The surface this antibody Fv covers runs across two helices, a stretch of strand and the N-terminal tail of its target, a DUF982 domain-containing protein from an unclassified Rhizobium. All structures and binding outcomes here are computed predictions, not assay measurements.

Target: MTDILWTKPVKVATGRGYRVVAGPSQALDCLENWQGGKGRFYSHARDICRSALAAPEKAGKAREAFVAAHLDAAIPFA

Starting Fv: VH: QVQLQQSRAELARPGASVKMSCKASGYTFTDYSYQWVKQRPGQALEWIGYILAYNGSTKNNQKFKDKATLTADKSSSTAYMQLSSLTSDDSAVYYCARGYNRMNYWGQGTTLTVSS VL: DIVLTQSPAILSVTPGDSVSLSCRASQSAGISLHWYQQRSHESPRLLITYATILQSGIPSRFSGNGSGTDFTLNINSVETEDFGMYFCQQSLSTPRTFGGGTKLEIK

Here is the predicted structure of the unmutated complex.
């Protein structure tokens, strides 16, 4: 079983640059190491990314939620 | 402090079963996934499977489908692996590790010795 | 299954040497390739994740590169604490798989 990938990856800030996050499972790695507050946007991103692990149709919403969590936490992304 | 404390070494007879534990501390258990890995002496690592702590969902390596059963107990923040129908080939160190994709925190390992 | 083949199996070096360890995948692993160090009688320790990202607390003499089927772990100026086993692991698909390992030993 191959990982579900986003058509357009998200690059998220790290200490010295950016990390490419290419799908919901990779996003869960980021959320598992989340340095920001664990508020409503964080929780929603986590829940949607979990749901998308076996549901390709949820991949788009997972990407949107992941981006929204970064916006809420003021963590740079591209 | 993120910690994964694994249960003590086990000595078992062929045909028996053993259940190993992996107790998480220093963080919210249900926020993470847990993987299990086998290592026989002097050999490479073998992936057994993972469990999603929040809902108990598992994925096992087909090689271990009838050998290993993964469970999690939210109330005790503990992941478990039961090995059944033990043979000498099951003698190994078994690690639990935290993470869905990469394993960034590892338990100390539980040594299982199966001897007649 | 994605089979990971590491080479060389044994790499004998003197402290101060720079080395490269190879991990080749039987089919693309994308960037979902991770490197671990295991010293004698210890649990594995994550060094590099997603091919290139150095883990917090890991010395900068370690670096990784590659994508797809060819991945490299570099150790610039090997130190005595670096001797031990090195494993690659892919997470693009299930089952997760490990390479057979490279033993880094003193010459």
């Amino acid at each position: 079983m191959t990982d579900i990938l986003w058509t357009k990856p998200v690059k998220v800030a790290t200490g010295r640059g950016y990390r490419v996050v290419a799908g919901p499972s990779q996003a869960l790695d980021c959320l598992e190491n989340w340095q920001g507050g664990k508020g409503r946007f964080y929780s929603h991103a986590r829940d949607i990314c979990r749901s998308a692990l076996a549901a390709p149709e949820k991949a788009g919403k997972a990407r949107e939620a992941f981006v929204a969590a970064h916006l809420d936490a003021a963590i740079p992304f591209a | 402090q993120v910690q994964l404390q694994q249960s003590r070494a086990e000595l078992a007879r062929p045909g028996a079963s053993v259940k190993m534990s992996c107790k998480a501390s220093g963080y919210t258990f249900t926020d993470y996934s847990y993987q299990w890995v086998k290592q026989r002496p002097g050999q490479a690592l073998e992936w057994i499977g993972y469990i999603l702590a929040y809902n108990g969902s598992t994925k096992n390596n087909q090689k271990f489908k009838d050998k290993a059963t993964l469970t999690a107990d939210k109330s005790s923040s503990t992941a478990y692996m039961q090995l059944s129908s033990l043979t000498s080939d099951d003698s190994a160190v078994y690690y639990c590790a935290r993470g869905y994709n990469r394993m960034n925190y590892w338990g100390q390992g539980t040594t299982l010795t199966v001897s007649s | 299954d994605i089979v990971l083949t590491q080479s060389p199996a044994i790499l004998s070096v003197t402290p101060g040497d720079s080395v490269s360890l190879s991990c080749r995948a039987s089919q693309s692993a994308g960037i979902s390739l991770h490197w671990y160090q295991q010293r004698s009688h210890e649990s594995p320790r994550l060094l590099i994740t997603y091919a290139t990202i150095l883990q917090s607390g890991i010395p900068s003499r370690f670096s990784g590169n590659g994508s797809g089927t060819d991945f490299t772990l570099n150790i610039n100026s090997v130190e005595t604490e670096d001797f031990g086993m090195y494993f690659c692991q892919q997470s693009l698909s299930t089952p997760r798989t490990f390479g057979g390992g490279t033993k880094l030993e003193i010459k």

H: and L: mark the heavy and light chains, numbered sequentially along each, and unprefixed residues belong to the target. Initially, CDR-H3 lies against the helix carrying S25, D29 and E32, while CDR-H1 and CDR-H2 reach R46 and R50. The light chain meets R19 and the tail. Each step is compared with the reference, the best design so far.

## Step 1: L:S93V and L:T94F

Carrying L:S93V and L:T94F, the binder is predicted to bind worse than the reference. In CDR-L3, valine rests against T2, which serine only grazed, and position 94 keeps its backbone hydrogen bond to M1. These contacts don't explain the decline, and the pair is dropped.

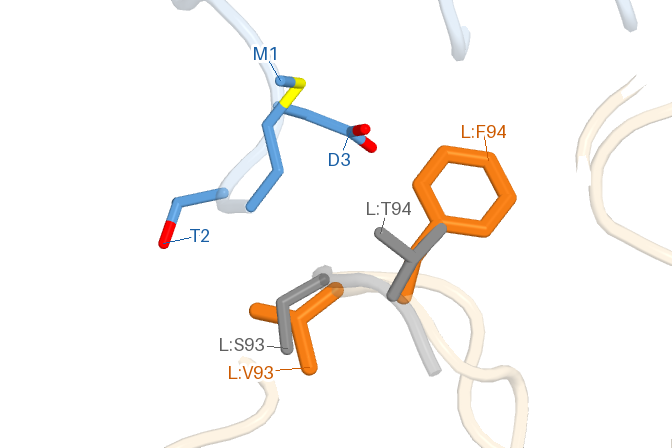
L:S93V and L:T94F beside M1, T2 and D3, with old side chains gray, new ones orange and target residues blue. The close-ups each come from a single predicted structure, whose polar contacts are dashed; the discussion ignores those that don't recur across predictions.

## Step 2: L:Y50R and L:I53K

According to the prediction, L:Y50R and L:I53K make the binder far worse at holding the target. Both original CDR-L2 residues lay against R19, and the tyrosine also touched Q26 and hydrogen-bonded to D29. The variant cannot be placed reliably, so repulsion between its added positive charges and R19 is only a guess. Neither mutation stays.

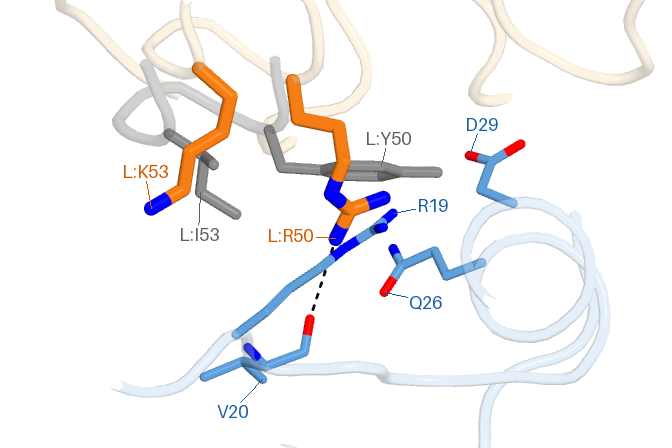
L:Y50R and L:I53K with R19, V20, Q26 and D29.

## Step 3: H:G99N and L:Y50S

With H:G99N and L:Y50S, the modeled complex strengthens. Glycine in CDR-H3 hardly reached E32, whereas asparagine leans on it and hydrogen-bonds to the side chain and backbone of D29. The light-chain serine trades tyrosine's broad contact for a hydrogen bond to R19.

Nearby, H:N101 loses its hydrogen bond to D29 and H:R102 its salt bridge to E32. The new polar contacts may outweigh these losses, though neither mutation can be credited alone. Both enter the reference.

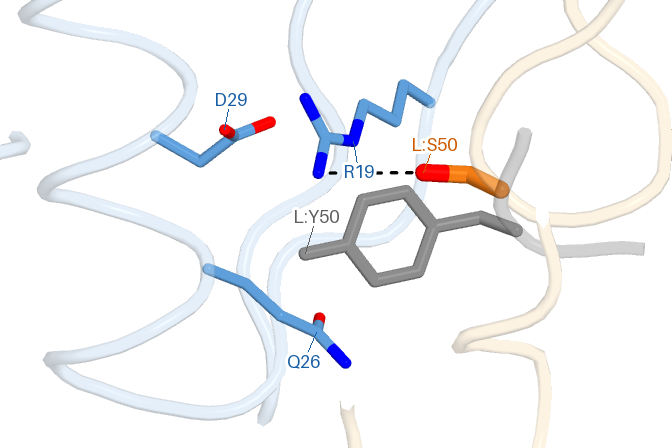
L:Y50S with R19, Q26 and D29.

## Step 4: H:Y100I

Here the model takes H:Y100I, and it appears to enhance binding greatly. Tyrosine in CDR-H3 sat against S25, L28, D29 and L53. Isoleucine exchanges the S25 contact for packing against E32 and keeps the backbone hydrogen bond to that residue. A compact, branched hydrocarbon probably fits the two leucines better than a long ring does.

Meanwhile, H:L52 reaches L53, H:N99 switches its hydrogen bonding from D29 to N33, and L:R96 gains a salt bridge to D3. The isoleucine is carried forward.

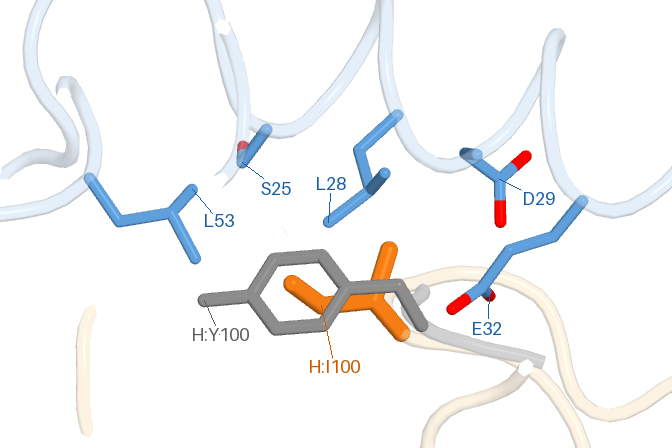
H:Y100I among S25, L28, D29, E32 and L53.

## Step 5: H:Y32S

Put to the test, H:Y32S should come out behind the reference. The CDR-H1 ring lay against E32, which serine scarcely reaches, and H:L52 loses touch with L53. A new salt bridge from H:D31 to K38 apparently cannot make up for the lost packing, so tyrosine stays.

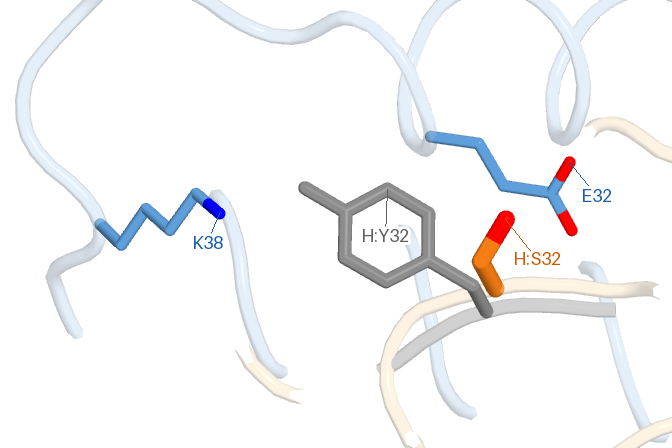
H:Y32S with E32 and K38.

## Step 6: H:Y50V and H:Y54D

For H:Y50V with H:Y54D, the forecast is a large impairment. In CDR-H2, H:Y50 only brushed L53, while H:Y54 lay against R50. Aspartate might seem a natural partner for arginine, but it gives up the ring's flat surface. With no dependable pose for the variant, the cause is uncertain, and both tyrosines remain.

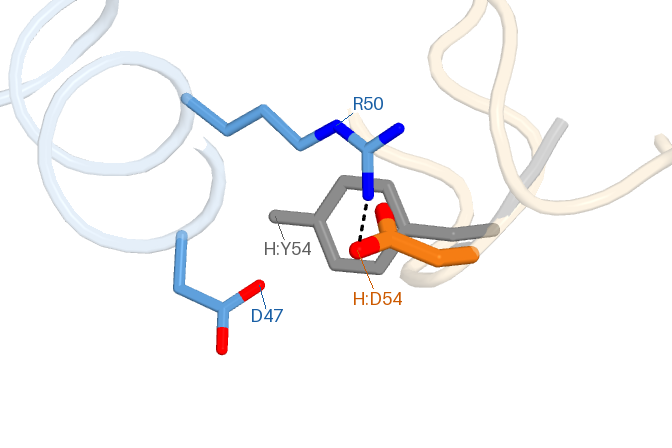
H:Y54D with D47 and R50.

## Step 7: L:I31F and L:S32G

Carrying L:I31F and L:S32G, the binder is expected to bind better than the reference. In CDR-L1, phenylalanine settles against V20, which isoleucine only skimmed. Glycine gives up serine's hydrogen bond to Q26, while L:I53 gains contact with T14. Better nonpolar coverage of the strands is a plausible reason, though the mutations are not tried separately. Both join the reference.

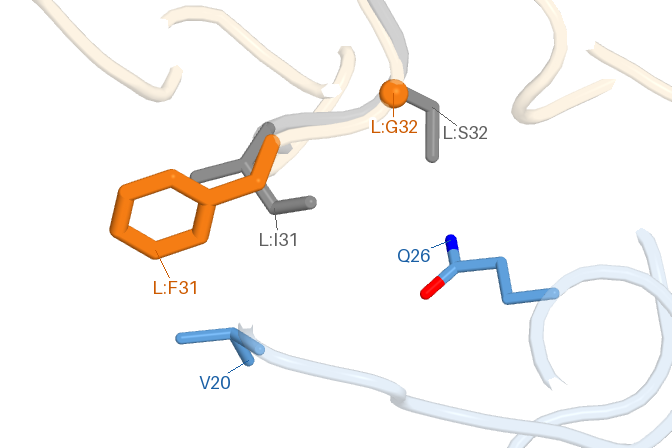
L:I31F and L:S32G with V20 and Q26.

## Step 8: H:D31T and H:Y32L

The prediction is that H:D31T and H:Y32L make the binder far worse at holding the target. Aspartate formed a salt bridge with R46 and a backbone hydrogen bond to R50, and threonine keeps neither. Leucine, like serine in step 5, makes only glancing contact with E32. Losing charge pairing and ring packing together probably explains the decline. The pair is discarded.

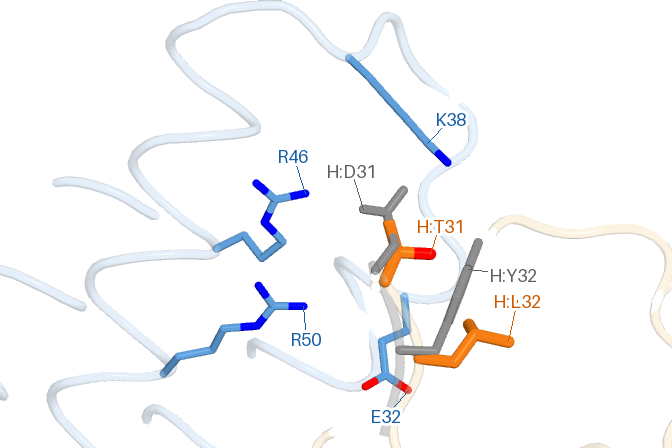
H:D31T and H:Y32L with E32, K38, R46 and R50.

## Step 9: H:T30Y and H:N99Y

Owing to H:T30Y and H:N99Y, the predicted complex weakens sharply. H:T30 hydrogen-bonded to R50 through its backbone, and H:N99 bonded to N33. A bulky ring could crowd either site, but the model finds no trustworthy placement in which to check. The reference is unchanged.

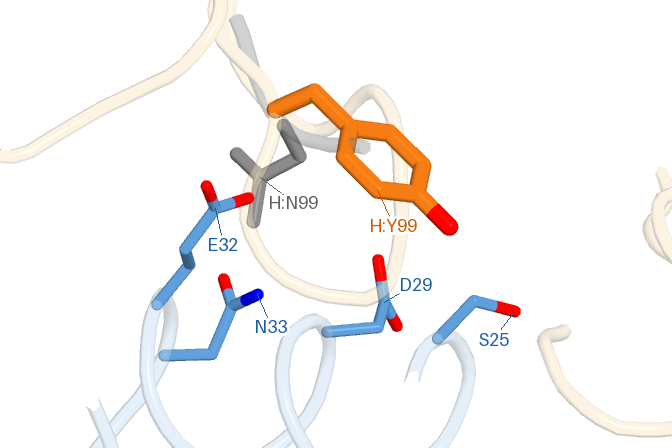
H:N99Y, laid onto the earlier design's pose, with S25, D29, E32 and N33.

## Step 10: H:N99G and L:I53K

This time H:N99G and L:I53K are modeled, and they appear to impair binding. Lysine keeps isoleucine's packing against T14 and R19 and adds hydrogen bonds to T14 and the backbone of R16 and Y18. Glycine, however, loses the bond to N33, and H:I100 parts from L53. The losses around CDR-H3 may outweigh the gains on the strands, but the effects cannot be separated. Neither mutation is kept.

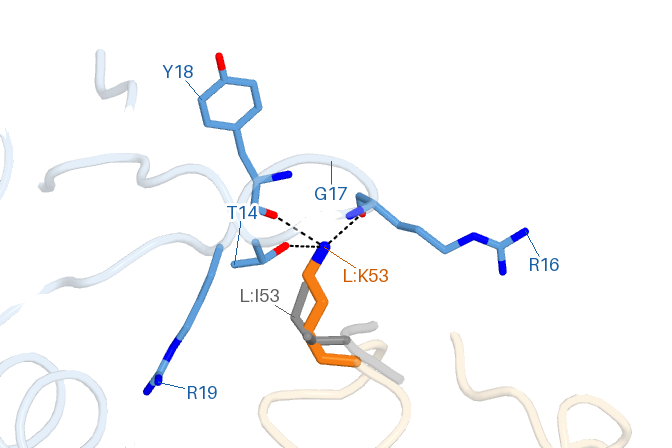
L:I53K with T14, R16, G17, Y18 and R19.

## Step 11: L:R96A

If L:R96A is tested, it should trail the reference. Alanine cannot replace this CDR-L3 arginine's salt bridge to D3. L:L92 also loses its contact with T2 and its backbone pairing with D3, and H:N101 its bond to the S25 backbone. The arginine seems to help pin the tail in place, and it stays.

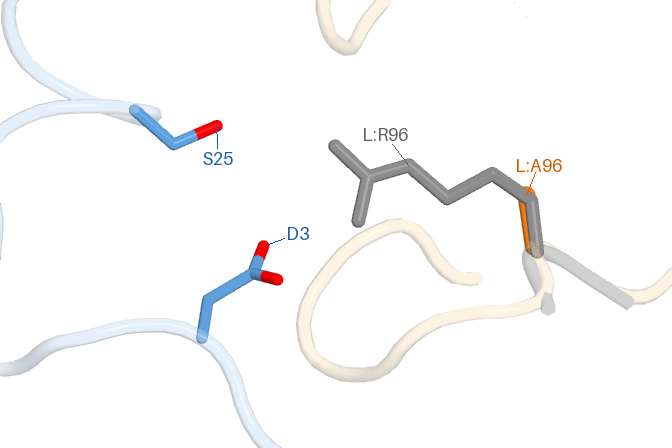
L:R96A with D3 and S25.

## Step 12: H:I100N

For H:I100N, the model points to a severe impairment. Asparagine hydrogen-bonds to S25 and retains both the L28 contact and the backbone bond to E32, but stops packing against D29, E32 and L53. The H:N104 bond to N33 and the L:R96 salt bridge also go. Although similar in size to isoleucine, a polar amide is probably a poor match for the leucines. Isoleucine remains.

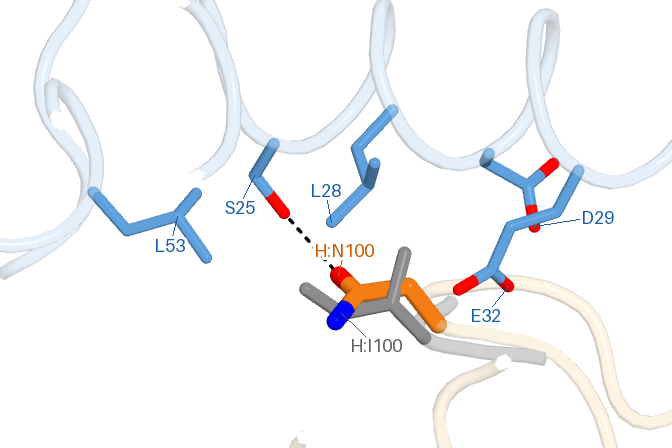
H:I100N among S25, L28, D29, E32 and L53.

## Step 13: L:S93D

Carrying L:S93D, the binder is computed to bind less well than the reference. Serine lay lightly along the tail, whereas aspartate puts a negative charge close to D3. L:T94 gains a hydrogen bond to D3, but L:L92 slips off T2. Repulsion between the aspartates is a likely cost, and serine is retained.

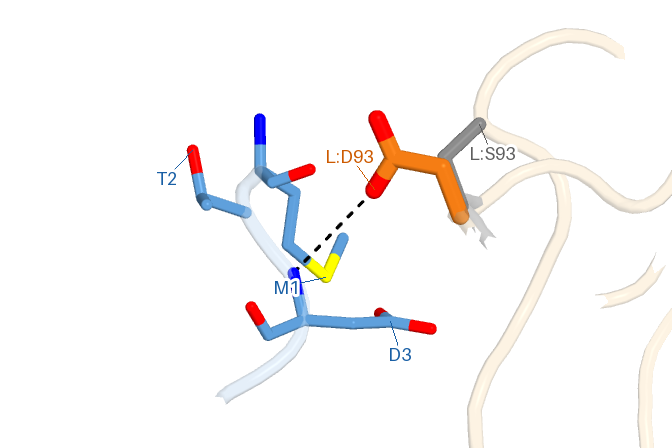
L:S93D beside M1, T2 and D3.

## Step 14: H:Y54V and H:I100T

According to the prediction, H:Y54V and H:I100T leave the binder much worse at holding the target. Valine loses tyrosine's contact with R50. Threonine adds a hydrogen bond to E32 but packs only against L28. The pose shifts, and H:T30, H:Y32 and H:S33 all lose contacts. Reduced packing at either mutated site could be responsible, and neither mutation is adopted.

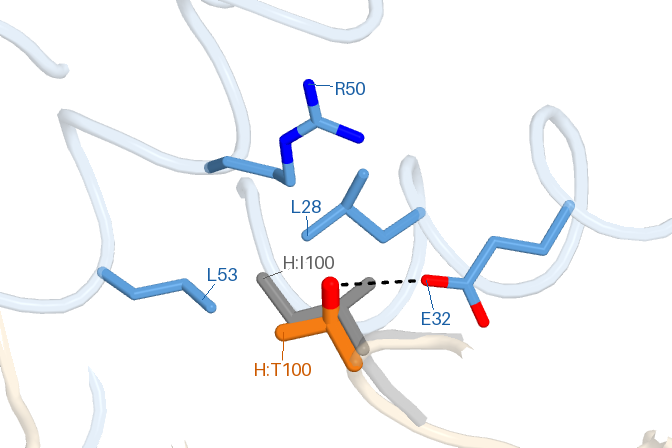
H:I100T with L28, E32, R50 and L53, the old binder laid onto the new pose.

## Step 15: H:R102T

With H:R102T, the modeled complex holds about as well as before. This CDR-H3 arginine formed a salt bridge with D29 and touched N33, but sat near the like-charged R19. Threonine hydrogen-bonds to D29 instead and keeps the packing and backbone bond there. Losing an attraction and a repulsion may roughly cancel out. The reference keeps arginine.

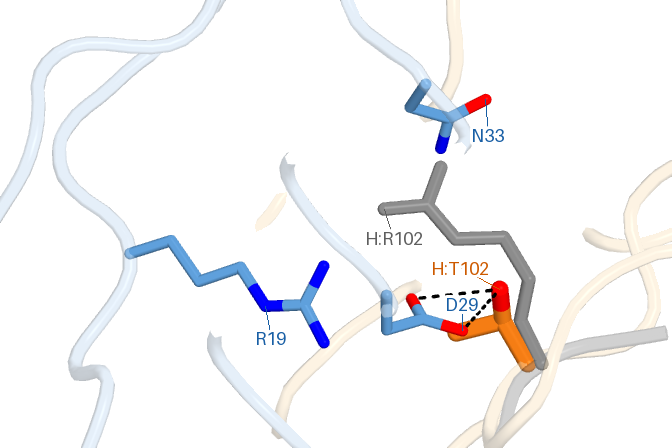
H:R102T with R19, D29 and N33.

## What this target wants

The best design is the reference from step 7, carrying H:G99N, H:Y100I, L:I31F, L:S32G and L:Y50S. It has a confidently modeled interface and is predicted to bind far better than the starting Fv.

Final Fv: VH: QVQLQQSRAELARPGASVKMSCKASGYTFTDYSYQWVKQRPGQALEWIGYILAYNGSTKNNQKFKDKATLTADKSSSTAYMQLSSLTSDDSAVYYCARNINRMNYWGQGTTLTVSS VL: DIVLTQSPAILSVTPGDSVSLSCRASQSAGFGLHWYQQRSHESPRLLITSATILQSGIPSRFSGNGSGTDFTLNINSVETEDFGMYFCQQSLSTPRTFGGGTKLEIK

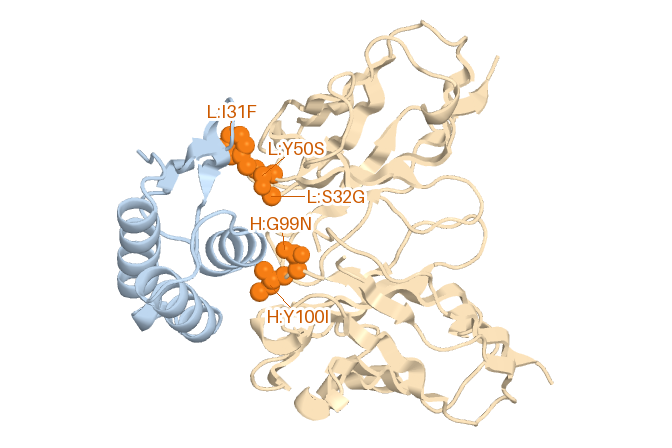
The final complex, with the target pale blue, the binder pale orange and side chains that differ from the start as orange spheres.

Most clearly, the predictions favor a compact hydrophobic side chain at H:100 against L28 and L53, where isoleucine beats both tyrosine and asparagine. They also favor the ring of H:Y32 against E32 and the positive charge of L:R96 opposite D3. H:102 can meet D29 with either a salt bridge or a hydrogen bond.

Paired mutations give less certain support to H:D31 facing R46, H:Y54 against R50, H:N99 bonding to N33, a small polar L:S50 beside R19, and L:F31 over V20 with glycine next door.

The predictions argue against a polar amide at H:100, a negative charge beside D3 and, more tentatively, added positive charge in CDR-L2 or bulky rings at H:30 and H:99. Across this surface, they seldom reward a new hydrogen bond that comes at the cost of close packing against the helices.